Engineer: The target is 2-aminoethanethiol dioxygenase from Actinopteri.

Target sequence: MGVFLLKGGSSIPLHDHPEMNGMLKVLYGKVSISCFDKLDNPPDAASEAQFNPPVQSYQKNGLRRSILRSVGEYTQHSGPCILTPKKDNLHQINAVDGPAAFLDILAPPYDQDDGRDCHYYKVLENGDVKLETGEQKEMWLLEIPQPTDFWCGAEPYPGPQVTL

Starting minibinder: MKFKDLSEDFSILDYRIELLEVFLEHFPDMDESDFEEMSRILEKFKEQQEEIENGEDEDIKAFTLSDLLKALEKLESSSRVSVPDPRVRIQ

This is the structural model for those sequences.
Amino acid sequence: MGVFLLKGGSSIPLHDHPEMNGMLKVLYGKVSISCFDKLDNPPDAASEAQFNPPVQSYQKNGLRRSILRSVGEYTQHSGPCILTPKKDNLHQINAVDGPAAFLDILAPPYDQDDGRDCHYYKVLENGDVKLETGEQKEMWLLEIPQPTDFWCGAEPYPGPQVTL
Amino acid sequence: MKFKDLSEDFSILDYRIELLEVFLEHFPDMDESDFEEMSRILEKFKEQQEEIENGEDEDIKAFTLSDLLKALEKLESSSRVSVPDPRVRIQ
């Protein structure tokens, strides 16, 4: 359970919450949250697709078909953003119009040794995923290493404890 | 559930308690060991809240809106910040 701070204009990259339930409550500012879920698709479905940037052969095992569930704005006046193992499990969080802060509960917590590691994704452009599924868009994701250009709040505490 | 806005009278600790109560009500089918652990954490937060309200522990204070804004101002002035522990947002 943690309090997260975002610089204005910064983002938490698209990531997953394997086998977890979660709630995210904005405390200050405004965030835009894009929610996705992974779909079960054979990887060979992407062999004919053209992506921008192009996907290299060694990256093809990281391709995941997904569906965009929603894009919404959240403030301190909004109800919590909710995720489960099968619904809204992947999200990207963008601070809009200045800095933002939010409170996050995940249960069970991330546990690398128990197969609940955080994975990061990039949405691929110009994918050939069909867009005529009503209000929900099917999209290709590429699993990537954790980006180095964003803030991540899970490191050990070096100073005195405070209540937040 | 409607949450109060963060203010000088409604701290981040108050938010933690309310959100954790909502979480436990919303996910009644979670694993029992997770439910028990989160319930224990909730009781610890409520004890801290009582201690702060009674002035019993000078080493624990509630973080309010002004504390949060100060932390955000510090973050905005830095070039890159990796926060080591989510419970510690203020240097």
């Amino acid at each position: 359970m943690g309090v997260f701070l975002l610089k204005g204009g910064s983002s938490i990259p698209l990531h997953d919450h394997p086998e977890m339930n979660g709630m995210l409550k904005v405390l200050y500012g405004k965030v835009s949250i894009s929610c996705f879920d992974k779909l079960d698709n054979p990887p060979d479905a992407a062999s004919e697709a053209q992506f921008n940037p192009p996907v290299q052969s060694y990256q093809k095992n990281g391709l995941r078909r997904s569906i965009l569930r929603s894009v919404g704005e959240y403030t301190q006046h909004s109800g919590p953003c909710i995720l489960t193992p099968k619904k809204d499990n992947l999200h990207q969080i963008n601070a809009v119009d200045g800095p933002a802060a939010f409170l996050d509960i995940l249960a069970p917590p991330y546990d690398q040794d128990d197969g609940r590691d955080c994975h990061y994704y990039k949405v691929l452009e110009n994918g050939d995923v069909k867009l005529e599924t009503g209000e929900q868009k099917e999209m290709w994701l590429l699993e990537i290493p954790q980006p180095t250009d964003f803030w991540c709040g899970a490191e050990p505490y070096p100073g005195p404890q405070v209540t937040l | 559930m409607k949450f109060k806005d963060l203010s000088e009278d409604f701290s981040i600790l108050d938010y933690r308690i309310e959100l954790l109560e909502v979480f436990l009500e919303h996910f009644p089918d979670m694993d029992e060991s997770d439910f028990e652990e989160m319930s224990r954490i909730l009781e610890k937060f409520k004890e801290q809240q009582e201690e702060i309200e009674n002035g019993e522990d000078e080493d624990i204070k509630a973080f309010t809106l002004s504390d949060l804004l100060k932390a955000l101002e510090k973050l905005e002035s830095s070039s890159r910040v990796s926060v080591p522990d989510p419970r510690v947002r203020i240097q």

The structures and all effects on binding come from computation, not from experiment.

What does Y15I/R89Q do to the binder?

Analyst: Computed binding goes up. In helix 1, Y15 lay against target K25, L27 and L103, while the smaller isoleucine keeps only L27. In the tail, position 89 trades target L164 for F4. The pose shifts, and binder M1 and L6 gain contacts. Neither mutation can be credited alone, and both carry forward in the current lead.

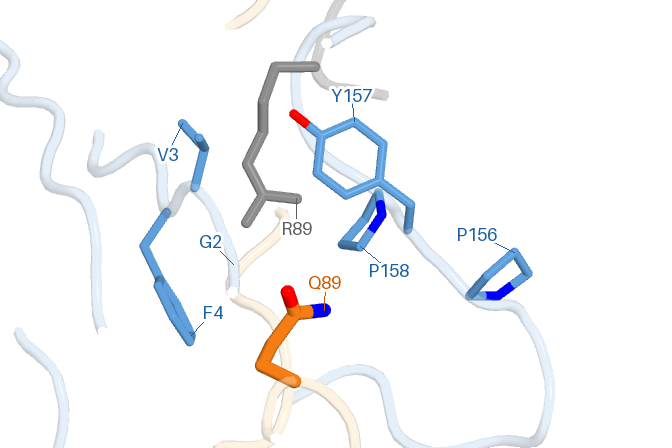
R89Q near target V3, F4 and Y157, with the old binder overlaid on the new pose, old side chain gray, new orange and target residues blue. In every panel, a dashed line is a polar contact in that particular model; the text follows the consensus of the predictions, so the two can differ.

Engineer: What about M1V/L6Y/F23V/I90W?

Analyst: A large predicted loss, with no reliable placement of the binder. In the current lead, F23 of helix 1 covers target N21, G22, M23, I105 and A107, a patch probably too broad for valine. But binder M1, L6 and I90 also touched the target, so the cause is uncertain.

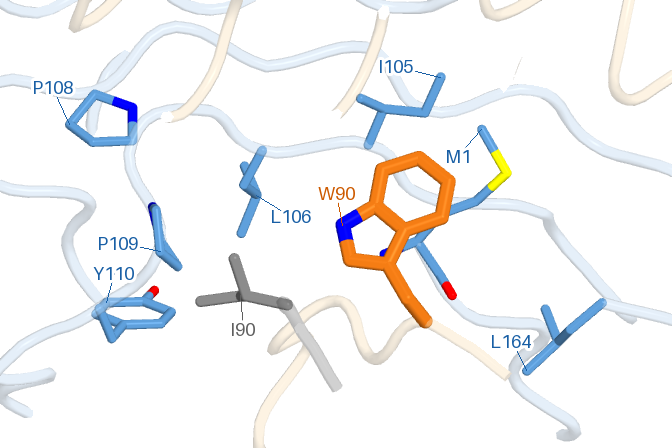
I90W overlaid on the earlier pose, near target P108, P109 and Y110.

Engineer: And F35Y/V88L?

Analyst: Computed binding holds level. Position 35 in helix 2 has no lasting target contact with either ring. Leucine 88 reaches target V3 where valine only grazed G153, but that brings no advantage, and the current lead stays.

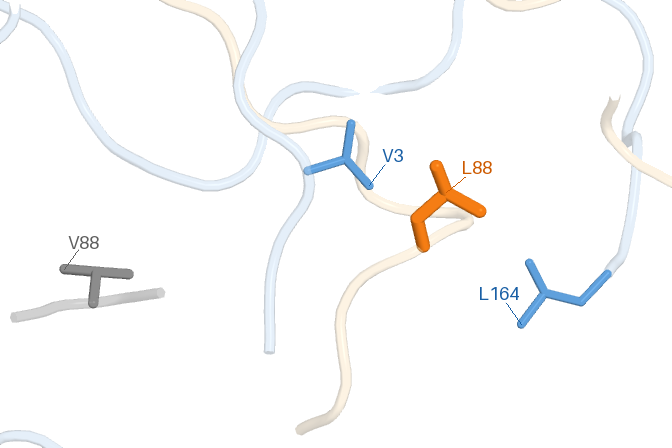
V88L near target V3 and L164, with the old binder overlaid on the new pose.

Engineer: How does K4W/F23V fare?

Analyst: The modelled interface deteriorates sharply, and the binder's position becomes uncertain. Binder K4 only brushed target K25, so losing the F23 ring is the likelier cause, though the bulky tryptophan could contribute.

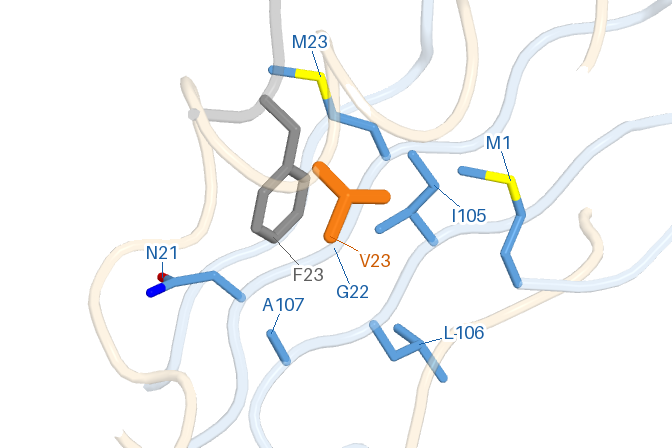
F23V overlaid on the earlier pose, among target N21, M23, I105 and A107.

Engineer: What happens with F23E/L68K?

Analyst: This mutant is predicted to bind far more weakly, with no dependable pose. Both mutations put charge onto largely nonpolar surface: the patch under binder F23, and target L27 and A101 under L68 of helix 3. Burying either charge would probably be costly.

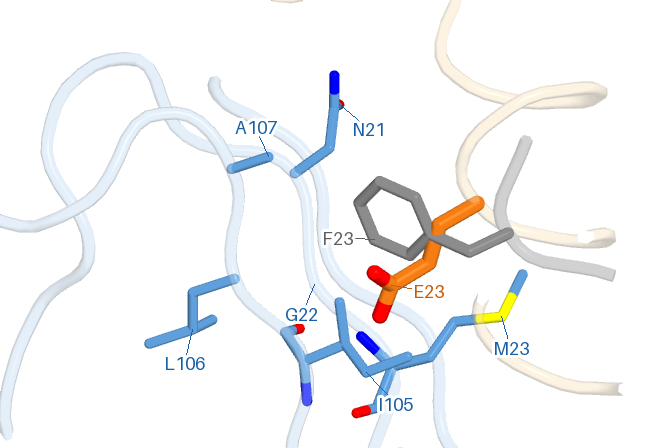
F23E overlaid on the earlier pose, facing target G22, M23 and I105.

Engineer: Next is R16M/S78E/D85K/R87E.

Analyst: Computed binding goes down. Methionine 16 keeps arginine's contacts with target M1 and L103, and position 78 keeps its backbone hydrogen bond to target K7. The charge reversals at 85 and 87 affect residues that hardly met the target. However, the pose shifts, and binder D5 and L6 lose hydrogen bonds to target H77 and Q76. No single mutation stands out as responsible.

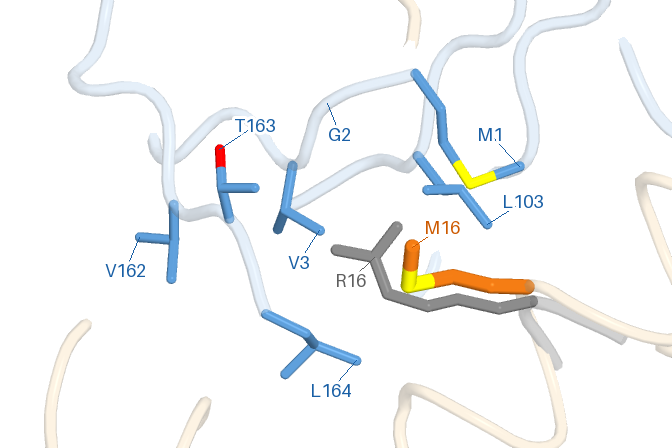
R16M beside target M1, V3 and L103.

Engineer: What does S7N/A71E give?

Analyst: No real change in computed binding. Binder S7 made only glancing contact with target H77. Glutamate 71 in helix 3 lands near target E155, where like charges should repel, yet the pair shows no net penalty.

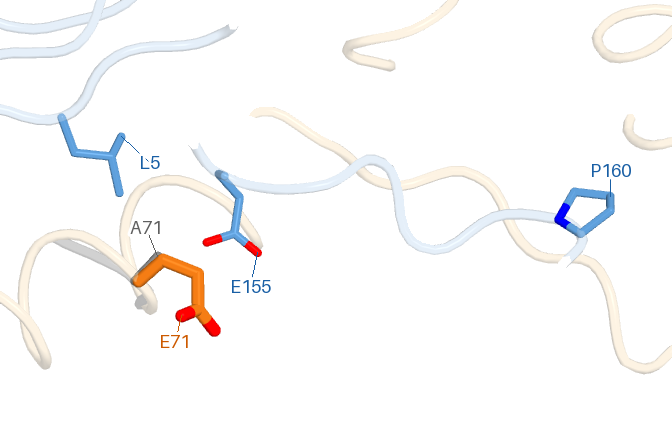
A71E near target L5, E155 and P160.

Engineer: And E76D/V81Y?

Analyst: The modelled interaction gets weaker. The shorter aspartate still hydrogen-bonds to the backbone of target G8 and touches P99, while tyrosine 81 gains target W151. Those contacts don't explain the decline. Elsewhere, binder L6 loses its backbone bond to target Q76, but neutral mutants also shed contacts in that region.

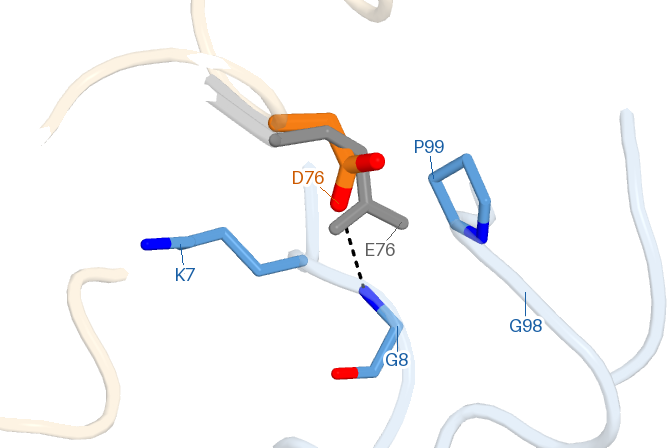
E76D beside target K7, G8 and P99.

Engineer: How about F63S/L65S?

Analyst: Computed binding is essentially unchanged. Binder F63 gives up target Q161 and V162, and L65 gives up Y28. Since small polar serines can replace both, these contacts appear dispensable in this pose.

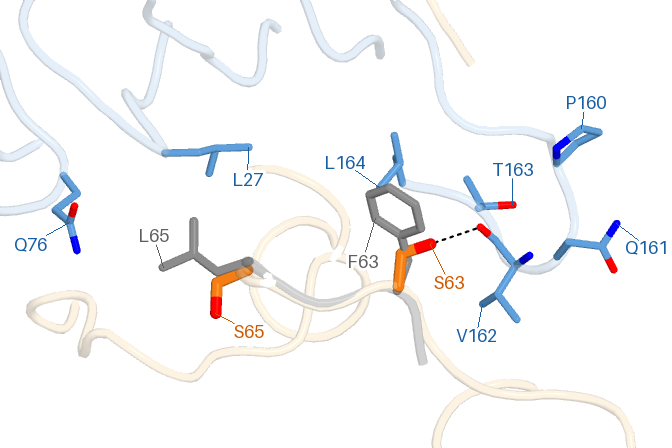
F63S and L65S, with target L27, Q161 and V162.

Engineer: What comes of R16Q/F45D/L68R/Q89T?

Analyst: A predicted loss. Glutamine 16 retains target M1 and L103, but aspartate 45 in helix 2 drops the contact phenylalanine had with M1. Arginine 68 leaves target L27 and A101, and threonine 89 leaves F4 as the pose shifts. Swapping nonpolar contacts for charges plausibly hurts, though the effects cannot be separated.

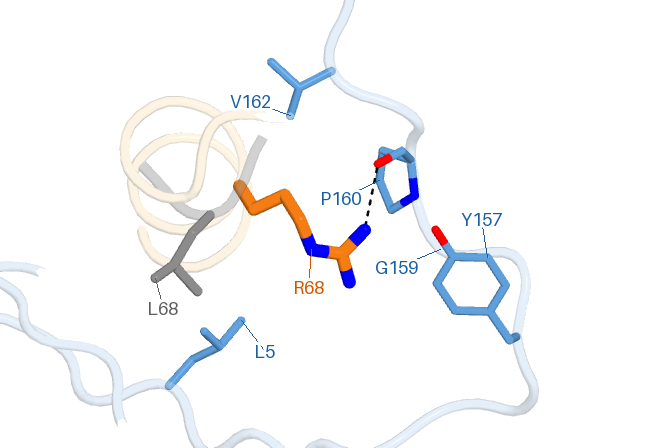
L68R near target L5, Y157 and P160, with the old binder overlaid on the new pose.

Engineer: Then L6I/R16I/F23K/D85S?

Analyst: Computed binding goes down steeply, and no trustworthy pose emerges. Binder L6 and R16 both had target contacts at stake, but F23 is the recurring suspect. Valine, glutamate and lysine there all accompany the same collapse, always alongside other mutations, which suggests the patch needs a large nonpolar side chain.

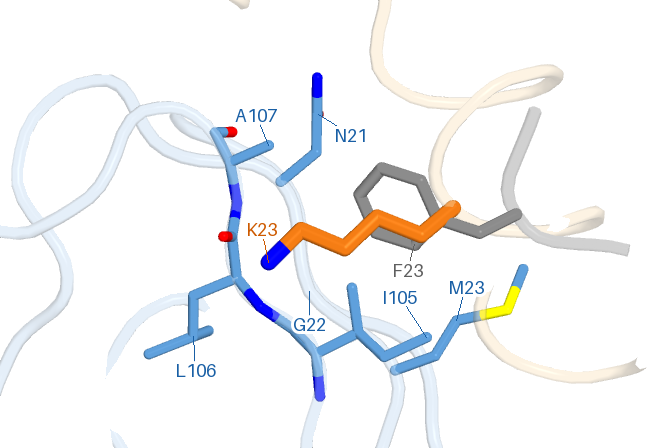
F23K overlaid on the earlier pose, near target N21, M23 and A107.

Engineer: What about L68V/P86Q?

Analyst: The modelled interface is about as good as before. Valine 68 only skims target L5 and A101, and glutamine 86 loses proline's contact with target Y110. The pose shifts and binder L65 picks up target L27, perhaps compensating. A smaller nonpolar residue at 68 seems tolerable.

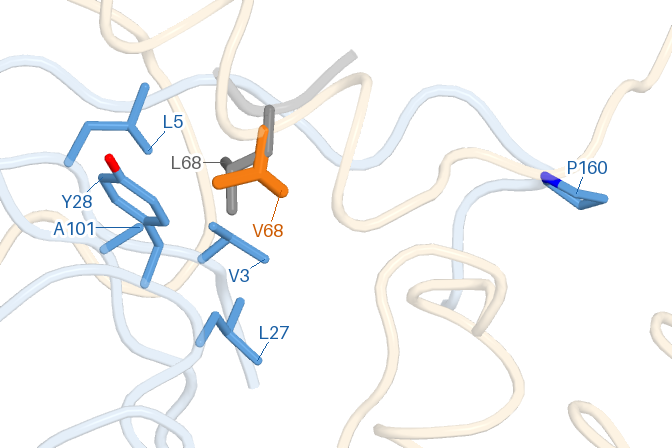
L68V facing target L5, L27 and A101.

Engineer: And L65I/Q89N?

Analyst: Computed binding stays about level, so the current lead remains Y15I/R89Q. Isoleucine 65 lets go of target Y28, and the shorter asparagine 89 no longer holds target F4. Neither contact looks essential here.

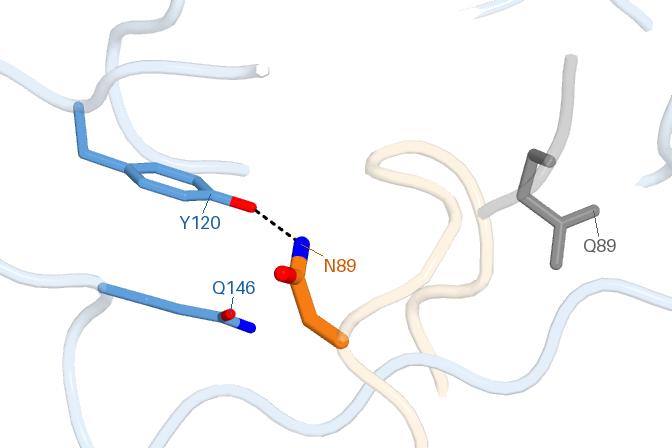
Q89N with target Y120 and Q146, the old binder overlaid on the new pose.

Engineer: What does R16M/V81F/P84V/P86L do?

Analyst: The modelled interface improves. The pose shifts, and binder V84 and L86 form backbone hydrogen bonds with target L5 and V3. Proline has no amide hydrogen to donate, so replacing both prolines plausibly lets this strand pair with the target's.

Leucine 86 also lies against target V3, L5 and P158, and phenylalanine 81 covers W151, C152 and G153 where valine made no lasting contact. Methionine 16 adds target Y157, although R16M also appeared in a losing mutant. Helix 2 gains target P160 and V162, while binder D5 and L6 lose contacts. The credit belongs to the set, and all four carry forward in the current lead.

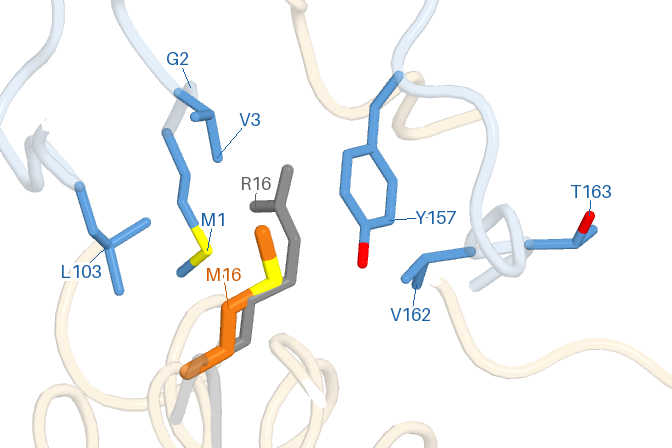
R16M among target M1, L103 and Y157.

Engineer: How does F3L/A71Y/V83E/Q89N compare with that?

Analyst: It is predicted to bind more weakly. Glutamate 83 keeps the backbone bonds to target W151 and G153, but loses I12 and brings charge against F4, F150 and C152, probably a poor match. Asparagine 89 loses the backbone pairing with target V162. Leucine 3 retains target K25 and P80, and tyrosine 71 gains L5 and P158, without rescuing the mutant.

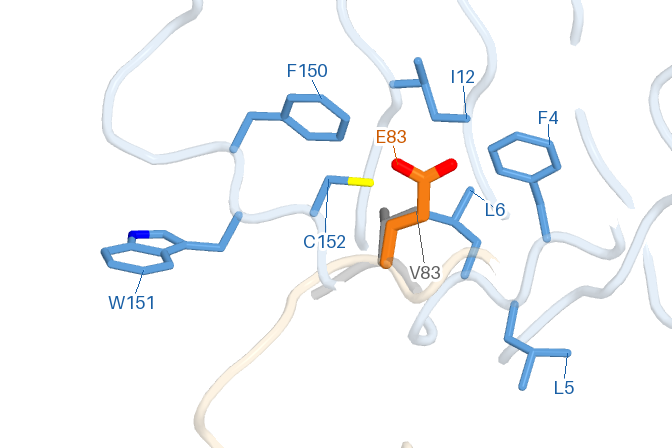
V83E among target F4, I12, F150 and C152.

Engineer: And F63P/L68F/L72V/S78L?

Analyst: The modelled interaction gets much weaker. In helix 3, phenylalanine 68 meets target V3 and Y157 instead of L5, L27 and A101. Valine 72 loses target Y28 and A100 and scarcely reaches L5. Proline 63 drops target P158, while leucine 78 preserves the backbone bond to K7. Disrupted packing along helix 3 is a plausible cause, but no mutation is isolated.

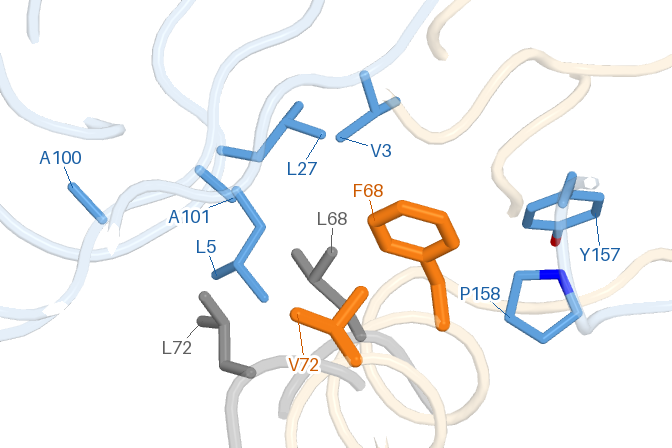
L68F and L72V near target V3, L5, L27 and A101.

Engineer: Which design is best overall?

Analyst: The one carrying Y15I/R16M/V81F/P84V/P86L/R89Q. It has a confidently modelled interface and is predicted to bind far more tightly than the start.

Final sequence: MKFKDLSEDFSILDIMIELLEVFLEHFPDMDESDFEEMSRILEKFKEQQEEIENGEDEDIKAFTLSDLLKALEKLESSSRFSVVDLRVQIQ

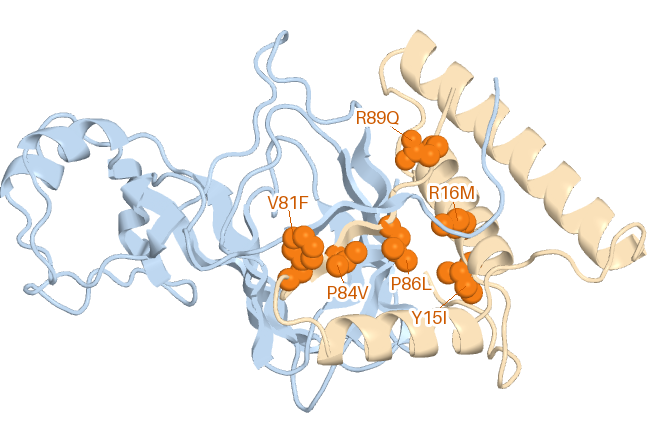
The whole final complex, target pale blue and binder pale orange, with side chains that differ from the start as orange spheres.

Engineer: What does this target want from a binder?

Analyst: The predictions favor nonpolar helix faces together with a strand that pairs with the target's backbone. On helix 1, they favor a large ring at 23 over target M23, I105 and A107, supported by L19 and L20, with I15 and M16 reaching target L27 and L103. On helix 3, they favor aliphatic residues such as L68 and L72 against target L5, L27, Y28 and A101.

Binder residues 82 to 88 run between two target segments, M1 to K7 and W151 to Y157. The favored combination there has an aromatic residue just ahead at 81, valine at 83, and nonpolar residues with free backbone amides at 84 and 86. Glutamine 89 extends the pairing to target V162.

The predictions argue against shrinking or charging position 23, charges at 45, 68 or 83, a bulky 68 combined with a small 72, and prolines in the pairing strand. These preferences are inferred from combined mutations, and whether any of the designs really binds is unknown.